# Nanobody mutants against a molybdopterin synthase sulfur carrier subunit

The target was the molybdopterin synthase sulfur carrier subunit from unclassified Euryarchaeota.

Target sequence: MNDAGGVKITLLAFGPLAETLNWKRNELTVPHSTKIDAVLRILEIDEWKSQGLLVAINGLRCGFEAELGQGDELALLPPVSGG

Starting nanobody, numbered sequentially along the chain: QVQLVESGGGLVQPGGSLRLSCAASGSTATVNIMGWYRQAPGKQRELVAHIHILGRAKYADSVKGRFTISRDNAKNTVYLQMNSLKPEDTAVYYCNEHALVSVGPGGTSSKEVDSWGQGTQVTVSS

Computed backbone of the complex, before any changes:
């Protein structure tokens, strides 16, 4: 049984963000209706937003206020020009 | 309700060491970042170190290389090993948790909750 009241997501990090984090893929259990922005704050990567970070859920670009659901893949896409 | 129970403060000579512990009692969070802030008299509270659930830590420049933060997720406990202590480290050290928690009937929504301990005094003096 997973933790009550939560959903499991996959985090995918790319480029200079993955290098900074020292991982490309990770998993996280978050409460229902959790917004992407809140995850970025807890993981202390919200500072990348001012550097042009983009996000996508299941391959679809979205805003930082989008909510995460069970099994979602959250891609963290820094600018290609080195970040 | 989360209660942060701090321990490990005290009086120590320059060059000495202390280990702070903070246990998060009653937390239901599956995602959090925990750490330590400090406040010296007449100063603003400042970050010392924090570490999130996936294990990445950040440190204030003034403590890098001397302090090490770690966590035991099974015990919901964070530790701060403070080595090579200086008089400038004298302050009240506060444990902090910033967490995402489930709220509402059936846990159908979430919110961010910020919790603080009551503080523990660290005094570095001859």
């Amino acid at each position: 049984m997973n933790d009550a009241g939560g959903v499991k997501i996959t985090l995918l990090a790319f480029g200079p963000l993955a290098e900074t984090l020292n991982w490309k893929r990770n998993e996280l259990t978050v409460p229902h209706s959790t917004k992407i922005d809140a995850v970025l704050r807890i993981l202390e990567i919200d500072e990348w937003k001012s550097q042009g970070l983009l996000v996508a859920i299941n391959g679809l670009r979205c805003g930082f206020e989008a909510e995460l659901g069970q099994g979602d893949e959250l891609a963290l896409l820094p600018p290609v020009s080195g970040g | 309700q989360v209660q942060l129970v701090e321990s490990g403060g005290g009086l120590v000579q320059p060059g000495g060491s202390l280990r702070l512990s903070c246990a998060a009692s009653g937390s239901t969070a599956t995602v959090n970042i925990m750490g330590w802030y400090r406040q010296a008299p007449g100063k603003q509270r400042e970050l010392v170190a924090h570490i999130h659930i996936l294990g990445r830590a950040k440190y204030a420049d003034s403590v890098k290389g001397r302090f090490t933060i770690s966590r035991d997720n099974a015990k919901n406990t964070v530790y701060l090993q403070m080595n090579s202590l200086k008089p400038e480290d004298t302050a009240v050290y506060y444990c902090n948790e910033h967490a995402l928690v489930s709220v509402g009937p059936g846990g159908t929504s979430s919110k961010e909750v910020d919790s603080w301990g009551q503080g523990t005094q660290v005094t570095v003096s001859s």

All structures and binding effects here were predicted by computation, and none was measured.

## 1. L54N

The L54N swap probably left the binder holding the target far less tightly. In the starting design, which remained the reference, this CDR2 leucine lay against target W23, N26, L28 and L43. The mutant could not be placed reliably on the target. Asparagine is close to leucine in size but polar, so it likely suited this mostly hydrophobic patch poorly.

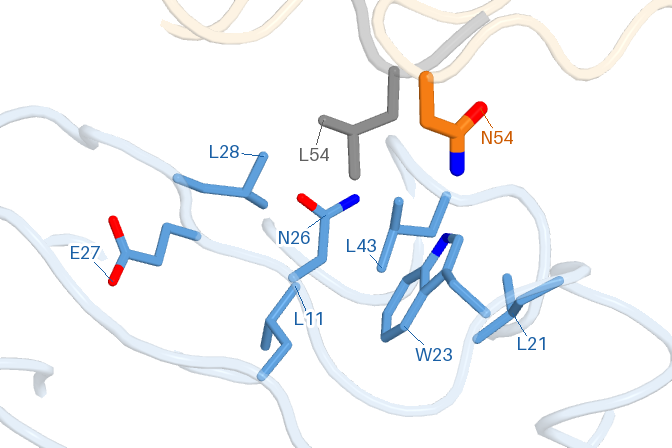
L54N near target W23, N26, L28 and L43, with the old side chain in gray, the new one in orange and target residues in blue. Only one of the repeated predictions is pictured each time, with dashes for its possible hydrogen bonds; a bond that most other predictions lack is treated as absent in the text.

## 2. N32Y and A99S

The predicted outcome of N32Y with A99S was a large loss of binding. Binder N32 in CDR1 and A99 in CDR3 had each only grazed target I42, and the mutant gave no dependable model of the complex. Those faint contacts did not explain the loss. The added bulk or polarity may have disturbed the binder's loops, but the swaps could not be judged separately.

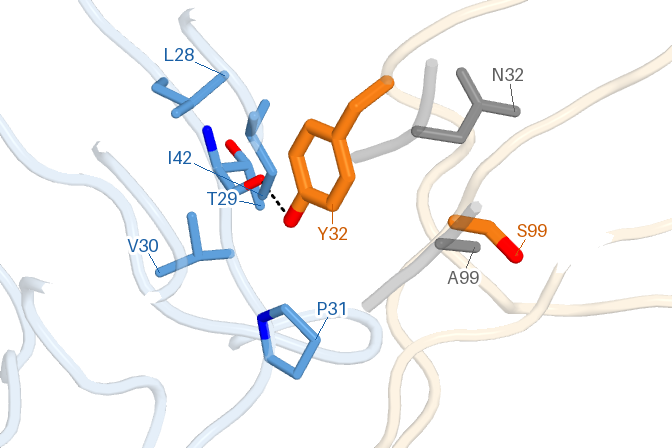
N32Y and A99S near target L28, V30, P31 and I42.

## 3. L100I

The L100I mutant looked like an improvement in predicted binding. This CDR3 leucine had rested on target P31, A38 and I42, and isoleucine kept those contacts while reaching T34 and V39. Binder H52 also met target I42, and binder S110 gained a hydrogen bond to the backbone of target S33. Branching nearer the backbone apparently gave a closer fit between the target's loop and helix. The mutant became the reference.

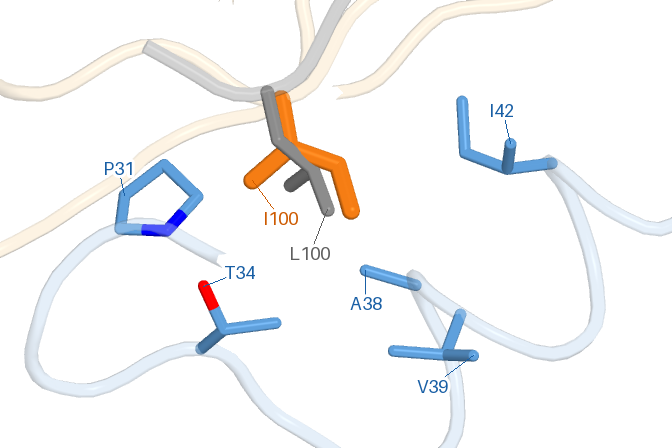
L100I among target P31, T34, A38, V39 and I42.

## 4. H52N and I53V

The variant with H52N and I53V was expected to bind more strongly than the reference. In CDR2, H52 had leaned on target I42 and L43, whereas N52 hydrogen-bonded to the I42 backbone. V53 brushed target L28, as isoleucine had, and also I42, while binder H98 eased away from I42. The new hydrogen bond was a plausible source of the gain, though neither swap was tested alone. Both were carried forward.

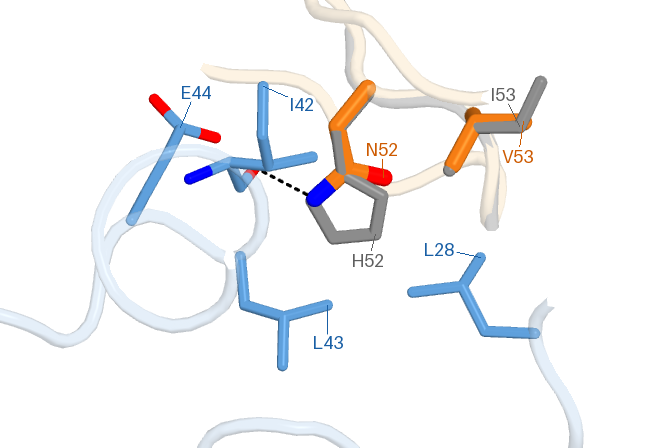
H52N and I53V beside target L28, I42, L43 and E44.

## 5. S102E and E112Y

Scoring S102E with E112Y suggested much poorer binding. In CDR3, S102 had skimmed target G5 and P31, while E102 lay against P31 and H32 and hydrogen-bonded to the latter. Y112 stayed against target A38 and R41 and bonded to the A38 backbone, but gave up glutamate's salt bridge to R41. Binder I100 and S110 lost hold of target T34 and P31, respectively. The new polar contacts apparently did not make up for these losses, and neither swap was kept.

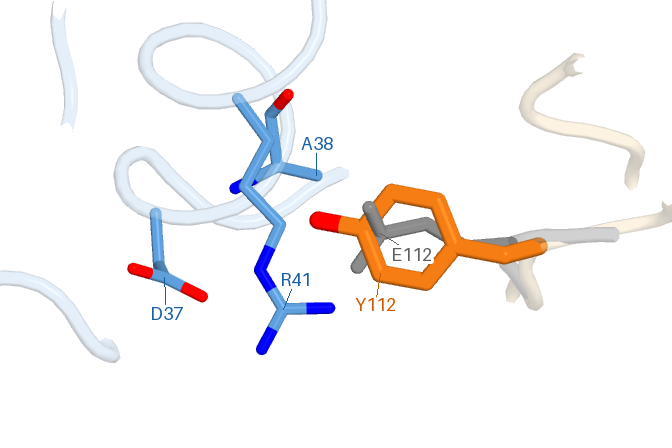
E112Y next to target D37, A38 and R41.

## 6. N52D and S102L

Predicted binding after N52D and S102L was far worse than that of the reference, and no reliable complex emerged. Binder N52 had hydrogen-bonded to the backbone of target I42. Aspartate lacks the amide's hydrogen-bond donor and would bring negative charge near target E44. Leucine also added bulk where binder S102 had scarcely met target G5 and P31. Either swap could have been responsible.

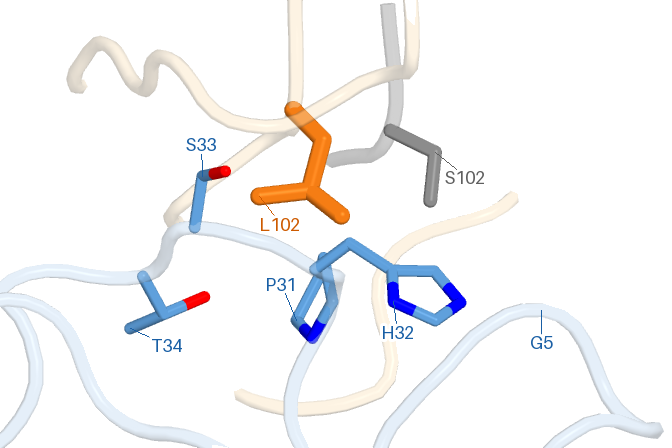
S102L laid onto the earlier design's pose, near target G5, P31, H32 and S33.

## 7. L54D and I100E

Together, L54D and I100E probably left the binder attached much less tightly. Binder L54 had covered the patch around target W23 and L28, and I100 had sat among target P31, T34, A38 and I42. The mutant had no trustworthy bound position. Burying a carboxylate against nonpolar groups is costly, and this pair risked that penalty at both sites.

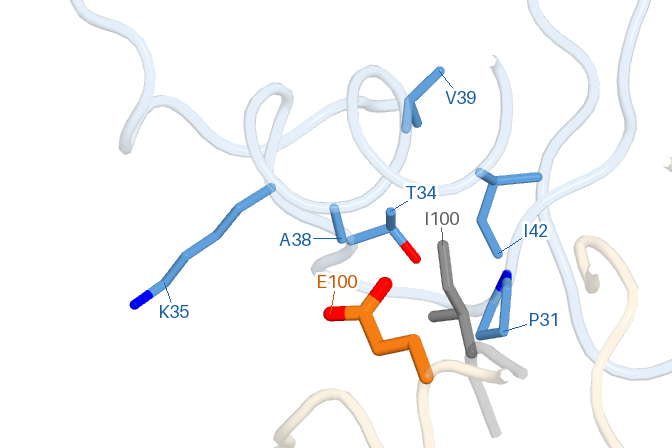
I100E laid onto the earlier design's pose, among target P31, T34, A38, V39 and I42.

## 8. I33R and T108I

The computed outcome of I33R with T108I was no real change in binding. In CDR1, I33 had contacted target I42 and E44, while R33 formed a salt bridge with E44 and a hydrogen bond to the R41 backbone. Binder N52 lost its bond to target I42, perhaps offsetting those gains. In CDR3, I108 kept threonine's hydrogen bond to target S33, which ran through the binder's backbone and needed no particular side chain. The reference stood.

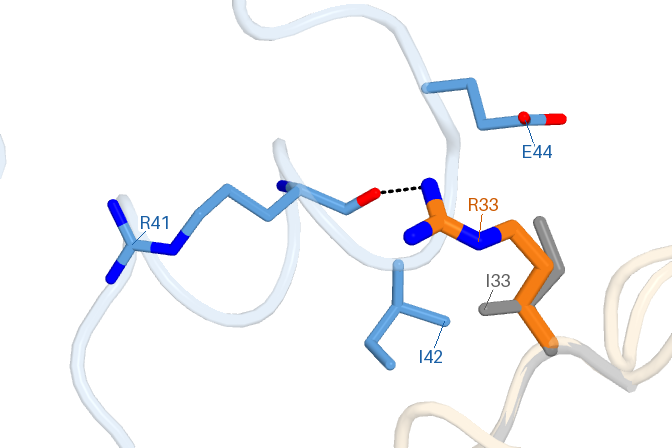
I33R beside target R41, I42 and E44.

## 9. H98N and I100L

The H98N and I100L mutant looked like a large step backward in the predictions. In CDR3, H98 had lightly touched target R41 and I42, and N98 brushed only I42. Leucine at binder position 100 retained target P31 and A38 but lost T34 and I42. The hydrogen bond from binder N52 also disappeared. Reversing the favorable swap of mutant 3 likely contributed, although H98N may have shared the cost.

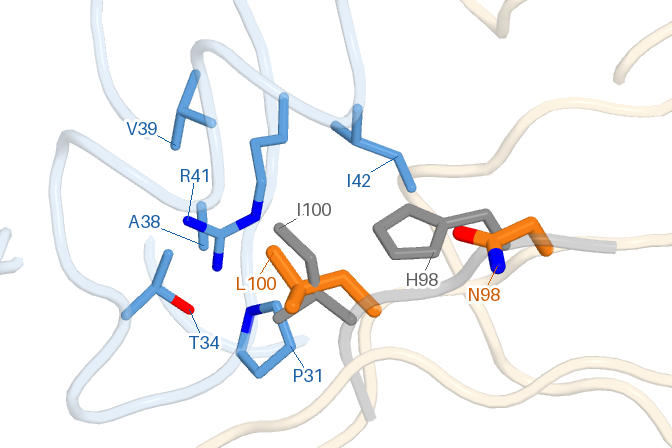
I100L and H98N facing target P31, T34, A38, R41 and I42.

## 10. H98Y

The H98Y variant was predicted to bind on par with the reference. Where histidine had made only glancing contact, the larger tyrosine lay against target R41 and I42 and hydrogen-bonded to R41. Meanwhile, binder V31 lost target L28, and binder L54 lost target L43. The local gain may have been cancelled by a looser fit elsewhere, and the swap was not adopted here.

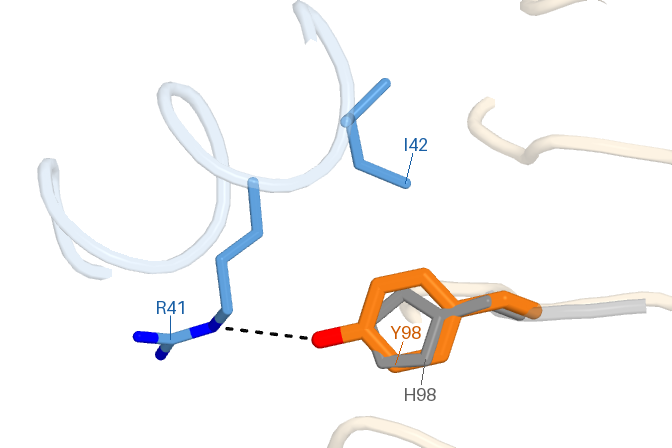
H98Y alongside target R41 and I42.

## 11. S110T and E112V

Scoring S110T with E112V pointed to much poorer binding. In CDR3, S110 had rested on target P31, whereas T110 merely skimmed the loop from P31 to T34. V112 still contacted target A38 but could not form glutamate's salt bridge with R41, and binder N52 lost its hydrogen bond. As in mutant 5, removing the charge at 112 accompanied a large loss, suggesting that it mattered, though a second swap was present each time.

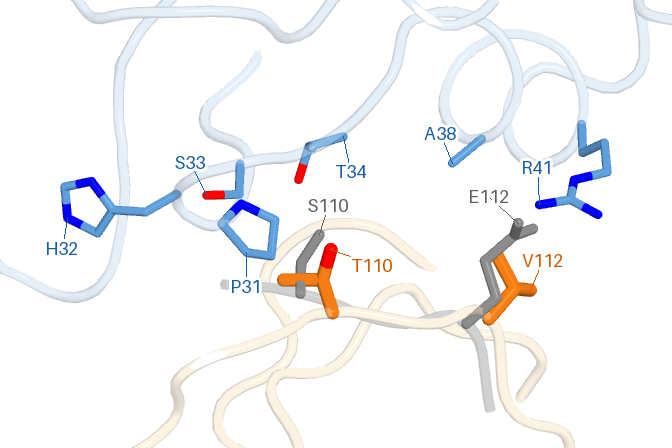
S110T and E112V near target P31, S33, T34, A38 and R41.

## 12. L54I and S110D

Modelled binding after L54I and S110D fell far below that of the reference. Binder I54 kept leucine's contacts with target W23 and L43 but lost N26 and L28. Binder D110 met target T34 instead of the P31 that serine had touched. Isoleucine is as hydrophobic as leucine, so any cost at 54 probably came from shape, but its share of the loss was unclear.

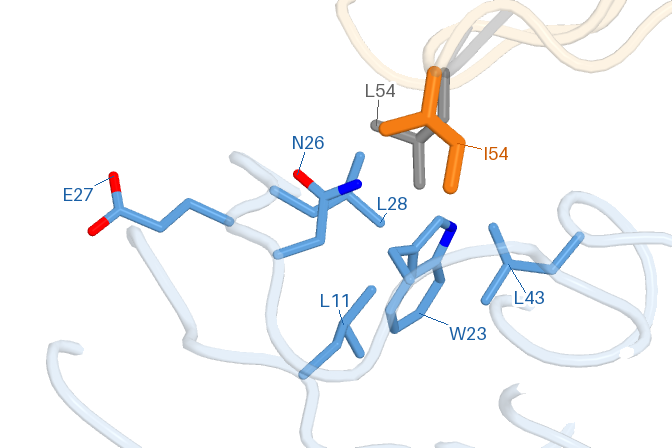
L54I facing target W23, N26, L28 and L43.

## 13. N32K and L54N

N32K with L54N probably weakened the binder's hold greatly. Binder K32 only grazed target I42, as asparagine had. N54 hydrogen-bonded to target N26 but gave up leucine's nonpolar contacts with W23, L28 and L43, and binder N52 lost its bond to I42. Since L54N alone had fared badly in mutant 1, it was the likelier cause, with the hydrogen bond a poor substitute for hydrophobic contact.

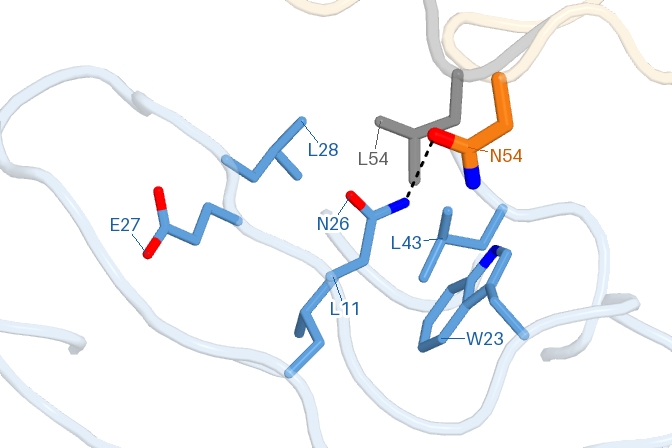
L54N near target W23, N26, L28 and L43.

## 14. V53I and H98N

The predicted outcome of V53I with H98N was a loss of binding. Binder V53 had brushed target L28 and I42, while I53 reached only L28. Binder N98 lost histidine's faint contact with target R41. These changes were small, but the N52 hydrogen bond to target I42 vanished too, hinting at a shift in how the binder sat. Mutant 8 had lost that bond without harm, so it was not a full explanation.

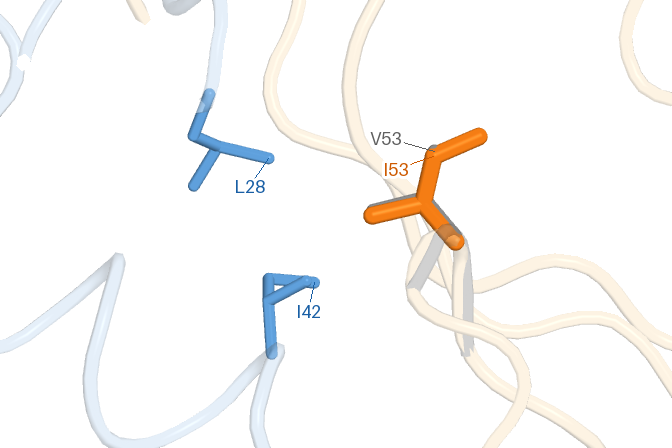
V53I near target L28 and I42.

## 15. V31A and H98Y

In the predictions, the V31A and H98Y mutant looked like an improvement. In CDR1, A31 kept valine's contacts with target L28 and I42 but released V30. Y98 again lay against target R41 and I42, hydrogen-bonding to R41. Binder T30 gained target T29 and binder R56 bonded to the target L43 backbone, while binder L54 lost L28 and L43.

H98Y alone had been neutral on the same reference, so V31A made the difference, by itself or in concert with tyrosine. The smaller side chain may have let the binder settle more comfortably. This mutant became the reference.

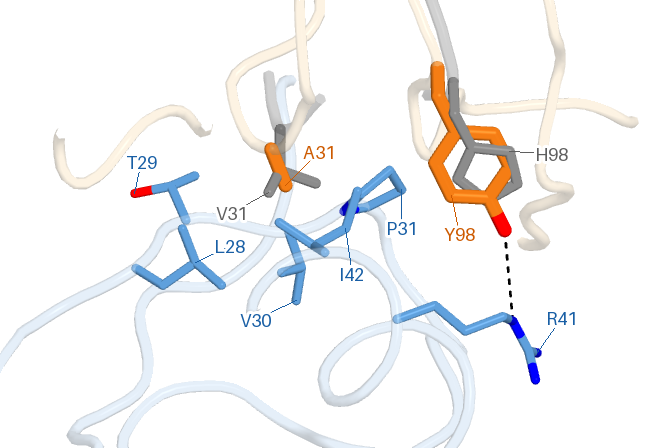
V31A and H98Y against target L28, V30, R41 and I42.

## 16. S102M

The S102M variant was expected to bind more weakly than the reference. Binder S102 had scarcely reached target P31, whereas methionine lay against both P31 and G5. The added contact did not explain the loss. Glutamate and leucine here had also appeared in poorer mutants, so this part of CDR3 may have favored a small residue.

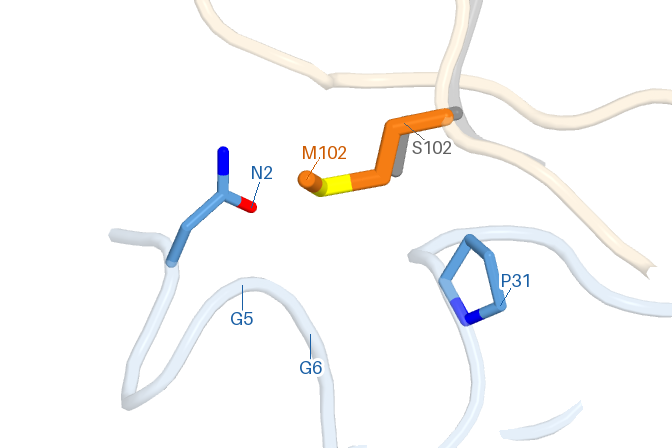
S102M near target N2, G5, G6 and P31.

## 17. Y98E

Scoring Y98E suggested poorer binding. Glutamate formed a salt bridge with target R41 but lost the ring's close contact with R41 and I42. Binder E112 lost its own salt bridge to R41, so the charge pair had only moved, and binder R56 lost its bond to target L43. A ring at 98, with the acid left at 112, seemed the better arrangement. Tyrosine stayed.

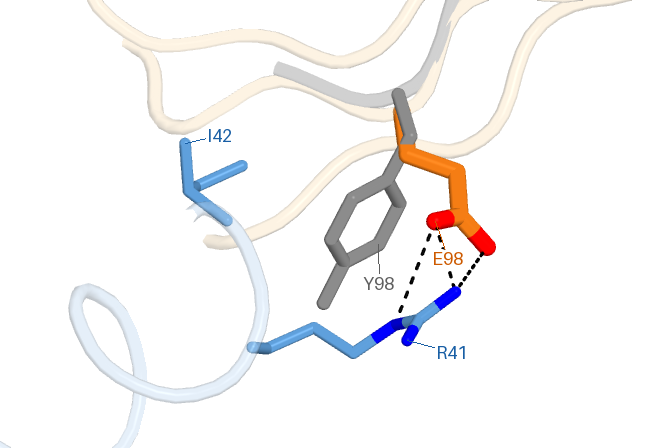
Y98E beside target R41 and I42.

## 18. S110D

Computed binding after S110D was worse than that of the reference. Binder S110 had rested on target P31, while aspartate only brushed S33 and K35, forming no salt bridge with the lysine. Binder L54 regained target L43, but that did not compensate. Threonine and aspartate at 110 had now each loosened the P31 contact, suggesting that serine fitted this loop better.

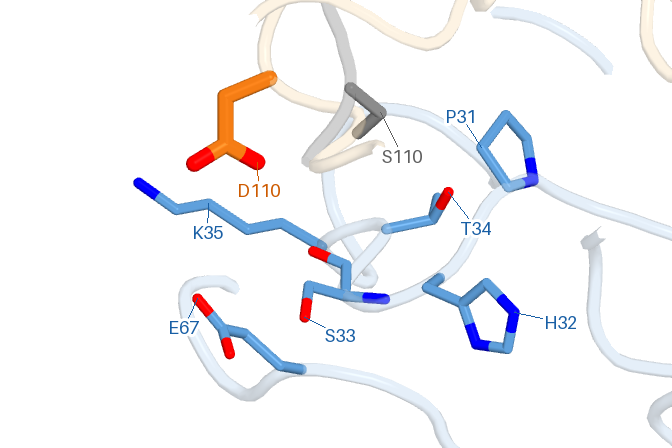
S110D near target P31, S33, T34 and K35.

## 19. K58N

K58N probably left the binder holding the target about as tightly as before. In CDR2, K58 had lain against target E44, and N58 hydrogen-bonded to it instead, while binder L54 regained target L43. A neutral polar partner for E44 seemed to serve as well as a positive one. The swap was not carried forward.

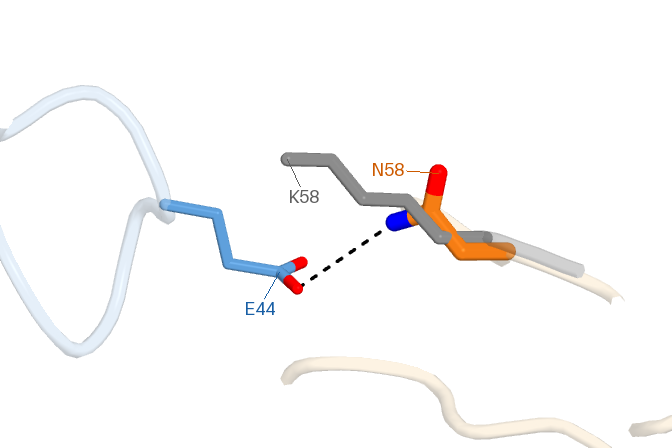
K58N next to target E44.

## The best design

Mutant 15 was the best overall, carrying V31A, H52N, I53V, H98Y and L100I. It was predicted to bind far better than the starting nanobody, and its interface was modelled with confidence.

Final sequence: QVQLVESGGGLVQPGGSLRLSCAASGSTATANIMGWYRQAPGKQRELVAHINVLGRAKYADSVKGRFTISRDNAKNTVYLQMNSLKPEDTAVYYCNEYAIVSVGPGGTSSKEVDSWGQGTQVTVSS

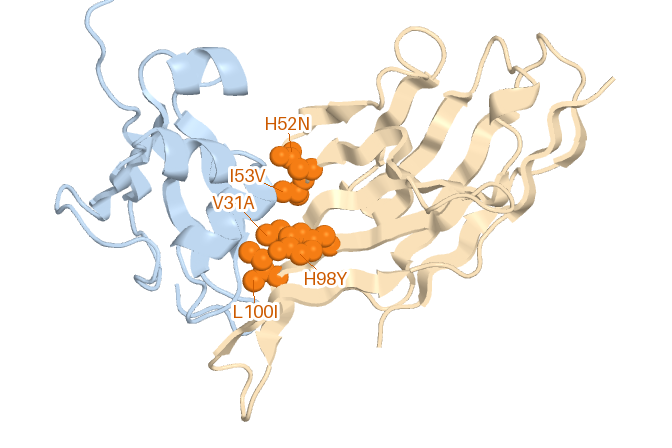
The final complex, with the target in pale blue, the binder in pale orange and side chains that differ from the start as orange spheres.

## What this target wants from a binder

The predictions favored well-shaped hydrophobic side chains at two binder positions: isoleucine at 100, among target P31, T34, A38 and I42, and leucine at 54, against target W23 and N26. Target I42 lay at the center of the interface, also meeting binder A31, I33 and Y98, with its backbone hydrogen-bonded to N52. Alanine at 31 was favored alongside tyrosine at 98, and asparagine at 52 alongside valine at 53.

Around this core, the models favored a ring at 98 and glutamate at 112 facing target R41, with small serines at 102 and 110 beside the target's P31 loop. Binder H50 and R56, neither of them varied, hydrogen-bonded to target E44 and the nearby backbone. Positions 33, 58 and 108 appeared more tolerant.

The predictions argued against asparagine at 54, glutamate at 98, bulk at 102 and aspartate at 110. Acids at 52, 54 or 100 and removal of the acid at 112 also looked unfavorable, though only in paired swaps. A new hydrogen bond or salt bridge did not reliably improve predicted binding when it came at the expense of existing contacts.